# Reading the mutations of a YnaB minibinder

The target is the uncharacterized protein YnaB from Bacillus subtilis.

Target sequence: MEDATFHFKDPASPQEISDIEQKLGVTFPNDYKEFLLQHNGMEMFDGIEILSLEGIIEYNEVQDFPEGYVLIGYHFDGRYVIDTNKSKNGLGYMLYLDSIDDIEDAINLDSNFEIWFDMLVSLNGTKYWEVNPNLQEYYKLVSE

Starting binder sequence: SNAGKSPIQQTTDHMQKISDLRARLSKGFSPEQKRELFDRISQFVKENPEIFKSEDPEIRRSGLTEAITNIAAQL

Structure prediction before any mutation:
Amino acid sequence: MEDATFHFKDPASPQEISDIEQKLGVTFPNDYKEFLLQHNGMEMFDGIEILSLEGIIEYNEVQDFPEGYVLIGYHFDGRYVIDTNKSKNGLGYMLYLDSIDDIEDAINLDSNFEIWFDMLVSLNGTKYWEVNPNLQEYYKLVSE
Amino acid sequence: SNAGKSPIQQTTDHMQKISDLRARLSKGFSPEQKRELFDRISQFVKENPEIFKSEDPEIRRSGLTEAITNIAAQL
């Protein structure tokens, strides 16, 4: 019997987060760090995983991304990535990559982690950018 | 109420509520029925952007809760 797909993991410490930021040479967005301080990773819905800090180290070392891009999750074989250069500038920083995409092929979700996470949860894990393009415009993080 | 909770905390609290609700309402469902429940909820979300485009997260959350309840009752 296939059963509950929700798994809430224990919090990360501030030191654990800082250590990973230093190792990767990035600054994580504050809203994503707030999530990690509550749960160091999470599994939800069908096939969605937000990586633990340990998973981030493991899986980012094989991604071959340009500096400043951090894989933080999967949606089956799809990948969720933070562009930390955008987050530094107060821009929507969440990206979605198909399993075979390179970073230049990424779909820009134009949102922060907080909005992306709430959209997935409130929409039953739906890839909302694929099925109703107008939904993305309601939730863009736009500095203007 | 959500007084004093960050948006992240509100979202994780709602996810816990959704997980508990689905488990309770799908008690005794076959694997096929659980898959059908999930698929029908996902389809309802896609077909009702007026609910799920709301800028008010409580409208979206209530809409999802109602969809789960109504669809589970049909199965």

Every structure and every change in binding here comes from a computational model, and none is measured.

## 1. Q9->H/Q16->W

In the binder's first helix, Q9 grazes target Q38 and Q16 rests against target F8. If the starting sequence acquires Q9->H/Q16->W, which way does binding move?

Prediction: Downward, most likely, and a long way. The model cannot place this variant reliably. Tryptophan may be too bulky beside target F8, but either mutation could be responsible. The start remains the parent sequence, on which the next variant is built.

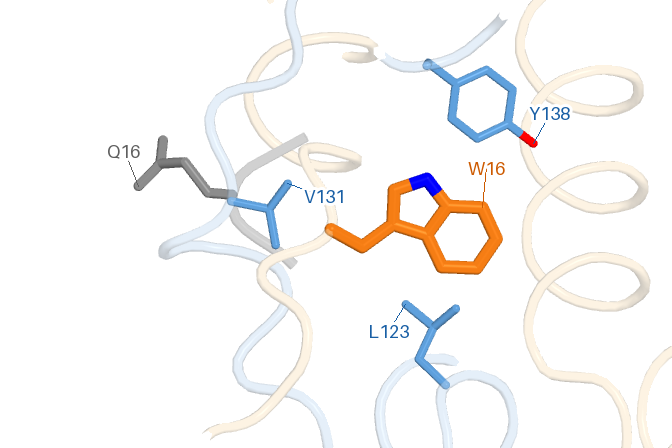
Q16->W with the parent binder overlaid on the variant's pose, showing the old side chain in gray, the new in orange, and target L123, V131 and Y138 in blue. In every panel, a dashed line is a polar contact in that particular model; a bond that most other predictions lack is treated as absent in the text.

## 2. S6->Y

Binder S6, in the loop before the first helix, hydrogen-bonds to target E34. Is binding weaker or stronger with S6->Y?

Prediction: Much weaker. The tyrosine finds no lasting partner, and the binder sits differently. Both side chains offer a hydroxyl, but tyrosine's probably lies too far from the backbone to make the same bond.

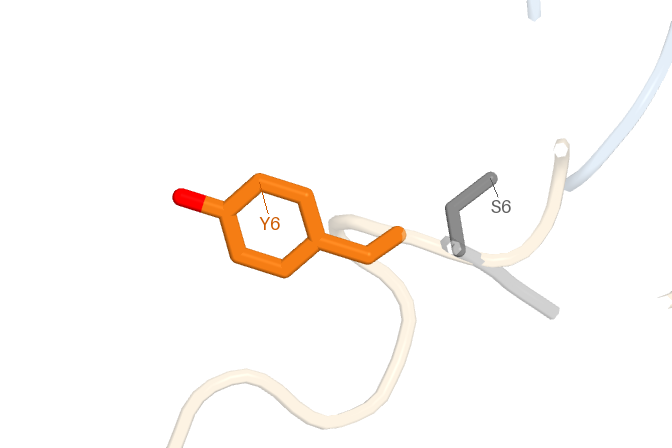
S6->Y with the parent binder overlaid on the variant's pose and no target residue near enough to draw.

## 3. F38->E

Binder F38, in the second helix, lies against target F45, D46 and N124. Is this a worse binder than the parent sequence after F38->E?

Prediction: No, it binds better. Binder E38 touches target A4 instead, and binder S42 loses its hydrogen bond to target N124. These contacts do not explain the gain, though this partly polar edge may suit a polar side chain better than an aromatic ring. F38->E joins the parent sequence.

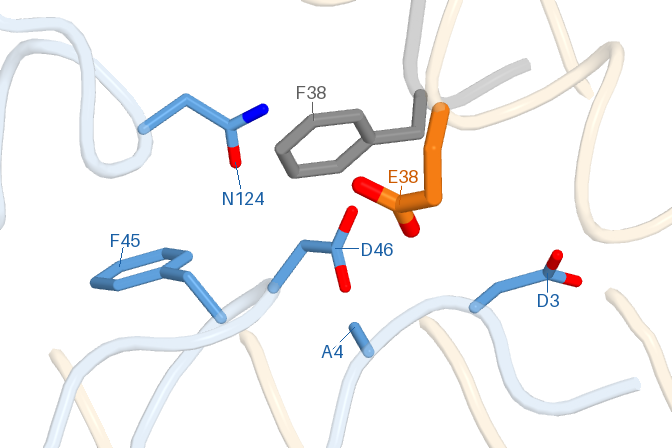
F38->E with target D3, A4, F45, D46 and N124.

## 4. R22->S

From the first helix, binder R22 leans on target F6 and hydrogen-bonds to target N124. Does R22->S help or hurt?

Prediction: It hurts badly. Serine keeps no steady contact, and binder E38 ends up near the like charge of target D46. Arginine seems to do double duty, packing with its long stem and bonding with its tip, and serine is too short for either job.

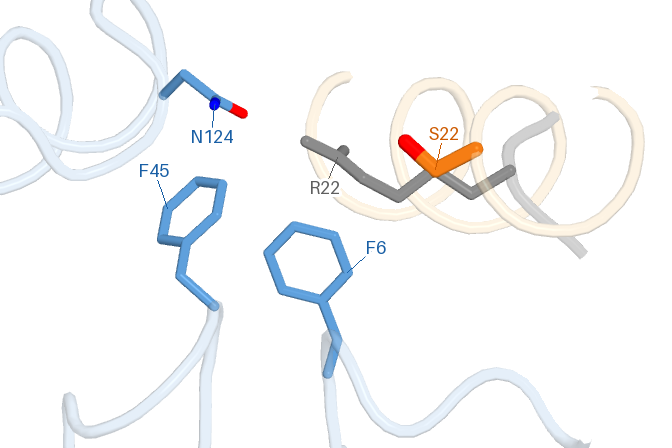
R22->S with target F6, F45 and N124.

## 5. Q9->E

Binder Q9 only brushes target Q38. It is a basic question, but what does Q9->E do to affinity?

Prediction: It reduces it slightly. The glutamate sits close to target E34, so mild repulsion between negative charges is a plausible cause. Contacts also shift elsewhere, including loss of the hydrogen bond from binder R60 to target S122.

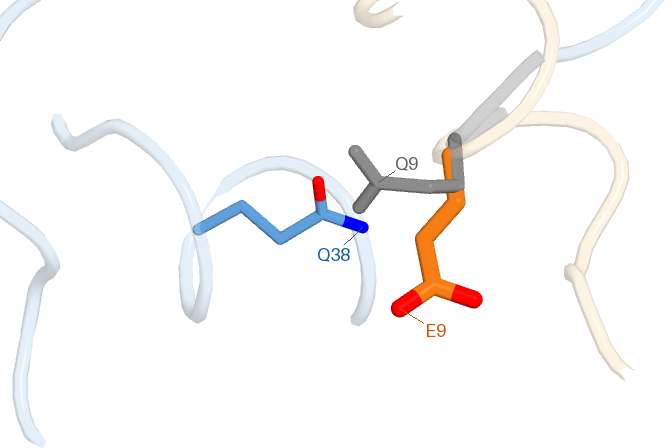
Q9->E with target Q38.

## 6. R22->T/P57->N

Binder R22 spans target F6 and N124, while binder P57, in the fourth helix, just reaches target D118. Suppose the parent sequence takes on R22->T/P57->N: where does binding go?

Prediction: Sharply downward, most likely. Binder N57 is as marginal as the proline, and T22 has no stable hold on the target. Since shortening R22 alone is already costly, lost reach is the likelier explanation.

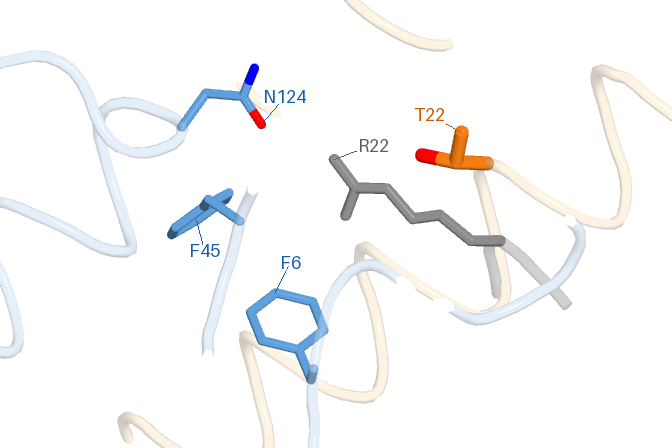
R22->T with target F6, F45 and N124.

## 7. T11->Y/R22->E

In the first helix, binder T11 nestles against target F117, D118 and V121, and binder R22 engages target F6 and N124. Weaker or stronger: the binder with T11->Y/R22->E?

Prediction: Far weaker. No trustworthy pose emerges. Removing the arginine could account for much of this, and tyrosine may crowd the threonine's site, but this pair cannot separate the effects.

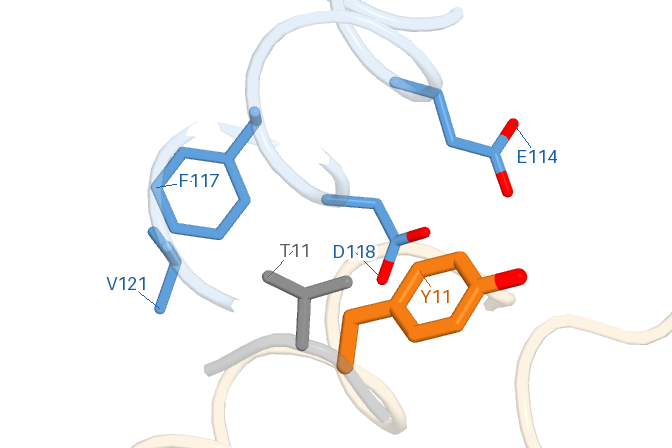
T11->Y with target E114, F117, D118 and V121.

## 8. T11->Y/T12->N

Binder T11 and T12 both touch target F117, and T12 also hydrogen-bonds to target Q38. Does T11->Y/T12->N make a worse binder than the parent sequence?

Prediction: Yes, a much worse one. The model again fails to settle on a placement, this time with binder R22 intact. Suspicion falls on the shared tyrosine, although asparagine, generally a poor helix former, may contribute.

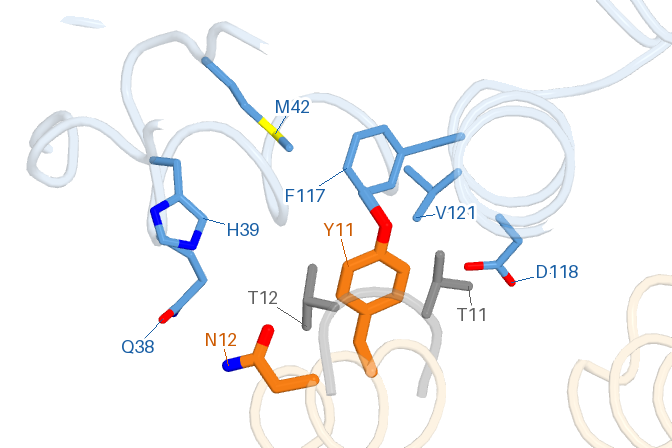
T11->Y/T12->N with target Q38, H39, M42, F117, D118 and V121.

## 9. T11->Y

Now only binder T11 changes, at its seat against target F117, D118 and V121. Does T11->Y alone help or hurt?

Prediction: It hurts greatly. The tyrosine still meets target F117 and D118, but loses V121, and the binder adopts another pose. The site apparently lacks room for a large ring, which could be enough to explain the two preceding variants as well.

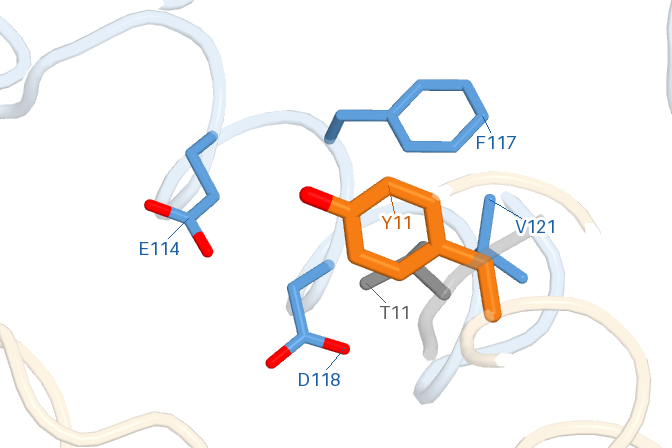
T11->Y with target E114, F117, D118 and V121.

## 10. S42->N

In the parent sequence, S42 of the second helix makes only glancing contact with target N124. Does the S42->N variant bind less well?

Prediction: Yes, less well, even though the asparagine hydrogen-bonds to target N124. Packing rearranges elsewhere: binder I18 trades target F45 for F6, and binder Q16 leaves target F8. The added bond may not repay the adjustment needed to form it.

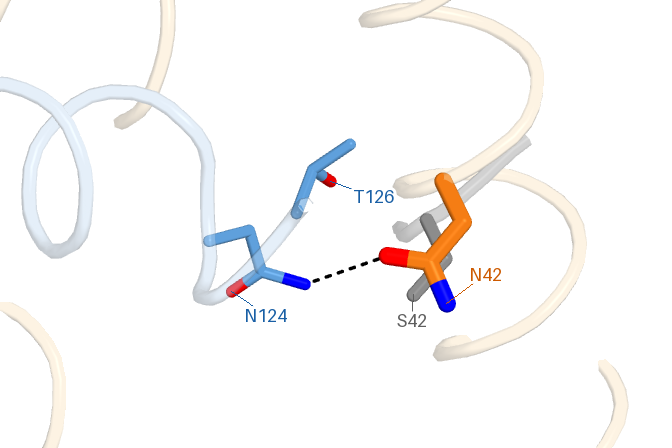
S42->N with target N124 and T126.

## 11. I8->V/R60->H

Binder I8, in the first helix, fits among target E34, F35, F113 and E114. Binder R60, in the fourth, forms a salt bridge with target D118 and a hydrogen bond with S122. What does I8->V/R60->H do to affinity?

Prediction: It reduces it severely. Valine retains only target F35 and E114. Histidine touches target S122 and hydrogen-bonds to D118, but the salt bridge is gone. Both thinner packing and the lost charge pair may matter.

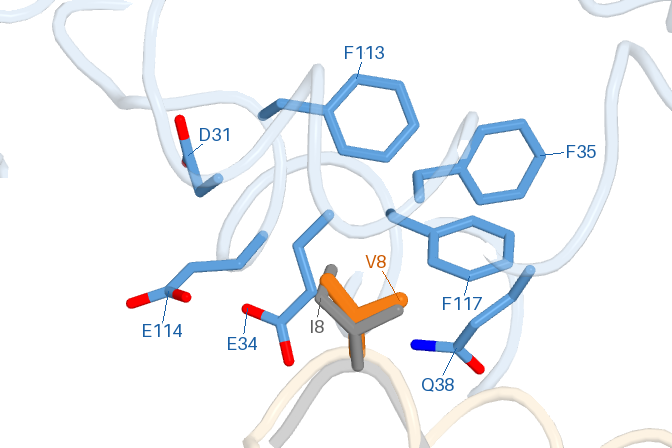
I8->V with target D31, E34, F35, Q38, F113, E114 and F117.

## 12. S42->E/F52->V

Binder S42 skims target N124, and binder F52, in the third helix, presses on target L123. If the parent sequence acquires S42->E/F52->V, which direction does binding take?

Prediction: Steeply downward, most likely. The glutamate has no consistent partner, while the valine touches target L123 and L135. The local contacts hardly explain so large a drop. An unpaired charge, or the loss of a ring that supports the binder's fold, could be involved.

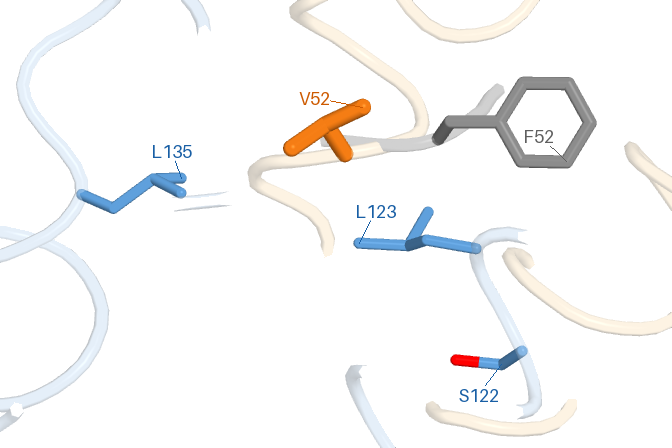
F52->V with target S122, L123 and L135.

## 13. R22->V/R60->Y

Binder R22 holds target F6 and N124, and binder R60 holds target D118 and S122. Is binding weaker or stronger with R22->V/R60->Y?

Prediction: Much weaker. Valine merely grazes target D3. Tyrosine lies on target M119 and S122 and hydrogen-bonds to D118, but cannot pair with its charge. Arginine's length and charge are probably missed, though the share of each position is unknown.

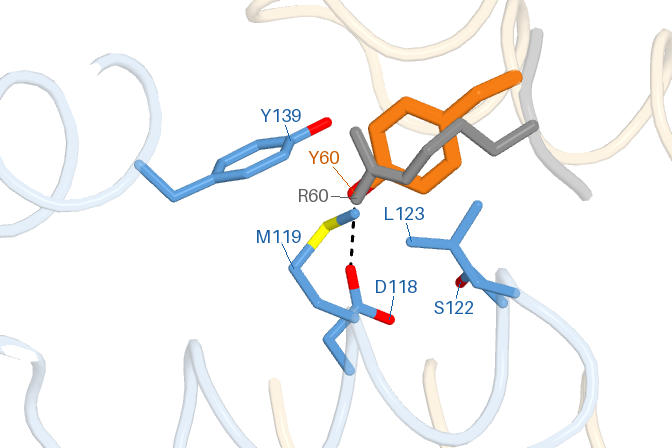
R60->Y with target D118, M119, S122, L123 and Y139.

## 14. M15->L/E38->N

Binder M15, midway along the first helix, sits among hydrophobic target residues F6, F8, M44, F45, F117 and V121. Binder E38 touches target A4. Is the binder worse than the parent sequence after M15->L/E38->N?

Prediction: No, it binds better. Leucine keeps the methionine's partners and adds target M42, while binder N38 and S42 both hydrogen-bond to target N124. The less flexible leucine may fit the pocket more snugly, and asparagine removes a negative charge near target D46. Neither can take sole credit, and both enter the parent sequence.

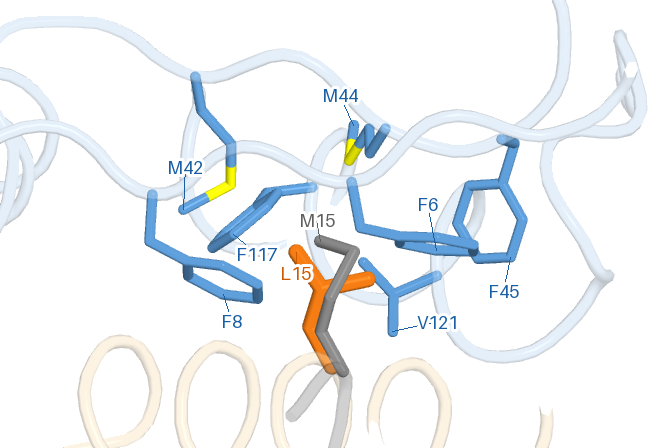
M15->L with target F6, F8, M42, M44, F45, F117 and V121.

## 15. Q9->Y

Binder Q9 still makes only light contact with target Q38. Does the Q9->Y variant bind less well than the new parent sequence?

Prediction: Yes, far less well. Tyrosine just brushes target Q38 and H39, yet the pose changes. Such faint contacts leave the cause unclear, but perhaps the ring cannot be accommodated in the original orientation.

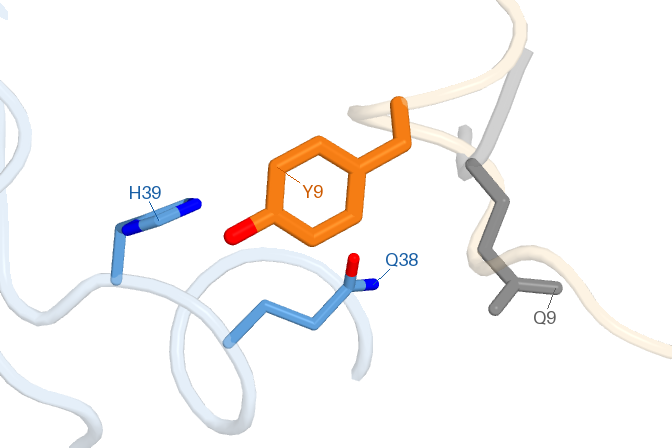
Q9->Y with target Q38 and H39.

## 16. T11->W/R60->H

Binder T11 is tucked against target F117, D118 and V121. Binder R60 pairs with target D118 and also contacts S122 and L123. Does T11->W/R60->H help or hurt?

Prediction: It hurts a great deal, and the model finds no convincing pose. Tryptophan probably crowds position 11 as tyrosine seems to, and a mostly neutral histidine is unlikely to replace the salt bridge.

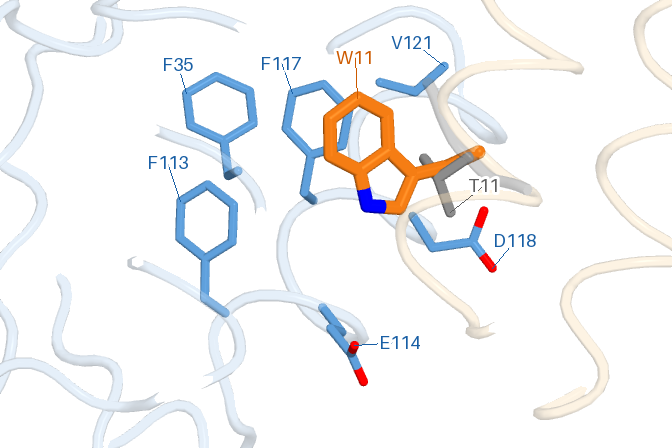
T11->W with target F35, F113, E114, F117, D118 and V121.

## 17. N38->F/K53->G

Binder N38 hydrogen-bonds to target N124, and binder K53, in the third helix, rests on target L135. Put simply, what does N38->F/K53->G do to affinity?

Prediction: It reduces it drastically. There is no reliable pose from which to read contacts. Phenylalanine cannot make the asparagine's hydrogen bond and has already ranked below glutamate here, while glycine removes a side chain and may loosen the helix.

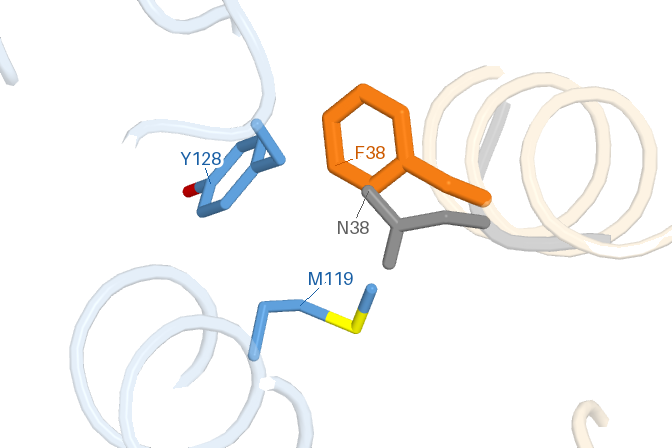
N38->F with the parent binder overlaid on the variant's pose, showing target M119 and Y128.

## 18. I8->M/I18->E

Binder I8 lies among target E34, F35, F113 and E114, and binder I18, farther along the first helix, meets target F6 and F45. Imagine the parent sequence with I8->M/I18->E: which way does binding move?

Prediction: Downward, most likely. Methionine keeps the same neighbors, but glutamate retains only target F6, and binder L15 loses target M44 and F45. A charge beside the aromatic patch is the likelier culprit, though the methionine may also nudge the helix.

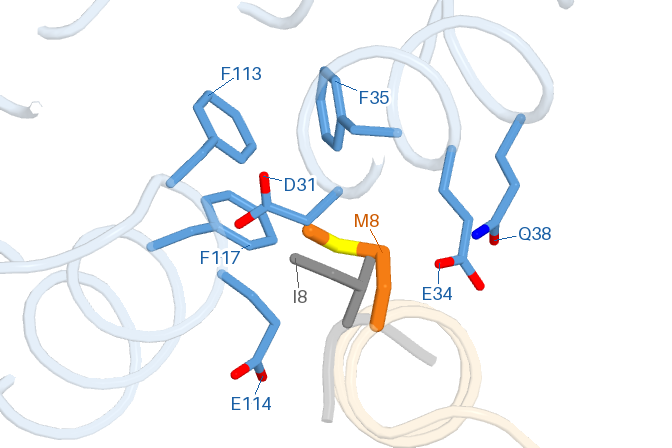
I8->M with target D31, E34, F35, Q38, F113, E114 and F117.

## 19. T12->L/E55->P

Binder T12 touches target F35, H39 and F117 and hydrogen-bonds to Q38. Binder E55, in the loop before the fourth helix, lies against target Y138. Weaker or stronger with T12->L/E55->P?

Prediction: Slightly stronger. Leucine keeps the same partners, trading the bond to target Q38 for packing, and proline stays on target Y138. Binder T11 gains a hydrogen bond to target D118. Leucine may suit the aromatic surroundings and proline may steady the loop, but their effects are not separated. Both are kept.

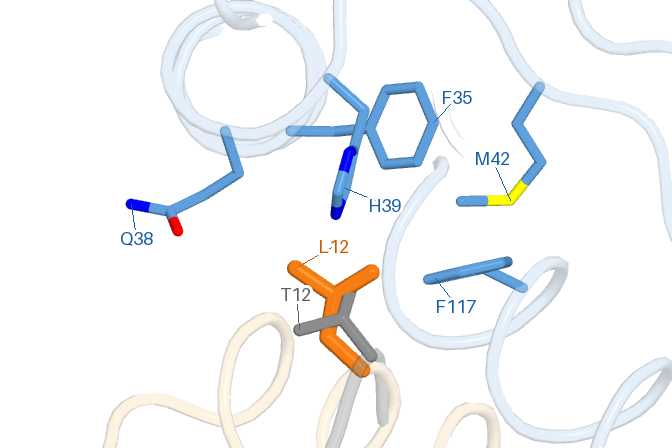
T12->L with target F35, Q38, H39, M42 and F117.

## What YnaB wants from a binder

Variant 19 is the best design overall, and is predicted to bind far better than the start. It differs from the starting sequence by T12->L/M15->L/F38->N/E55->P, and its interface is modelled with confidence.

Final sequence: SNAGKSPIQQTLDHLQKISDLRARLSKGFSPEQKRELNDRISQFVKENPEIFKSPDPEIRRSGLTEAITNIAAQL

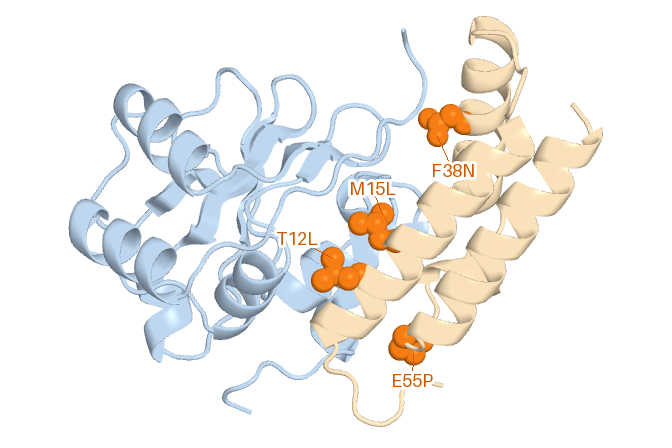
The whole final complex, with the target in pale blue, the binder in pale orange and the side chains that differ from the start as orange spheres.

The predictions favor a first helix that presents aliphatic side chains to the target's aromatic surface. Binder L15 occupies the central pocket around target F6, F8, M44 and F117, supported by binder I8, L12 and I18. Binder position 11 needs to stay compact, as threonine is, against target F117, D118 and V121.

Around this core, they favor well-placed polar groups. Binder R22, N38 and S42 hydrogen-bond to target N124, and binder R60 and R61 form salt bridges with target D118. Binder F52 and P55 extend the packing to target L123 and Y138. The preferences at binder positions 8, 12, 15, 18, 52, 55 and 60 rest on paired mutations and are less certain, and R61 is never varied.

On the binder, the predictions argue against large rings at positions 6, 9, 11 and 38, shorter replacements for R22, and asparagine at 42. They also suggest keeping negative charges away from target E34 and from the hydrophobic patch. An added hydrogen bond is worth pursuing only if the surrounding packing survives it.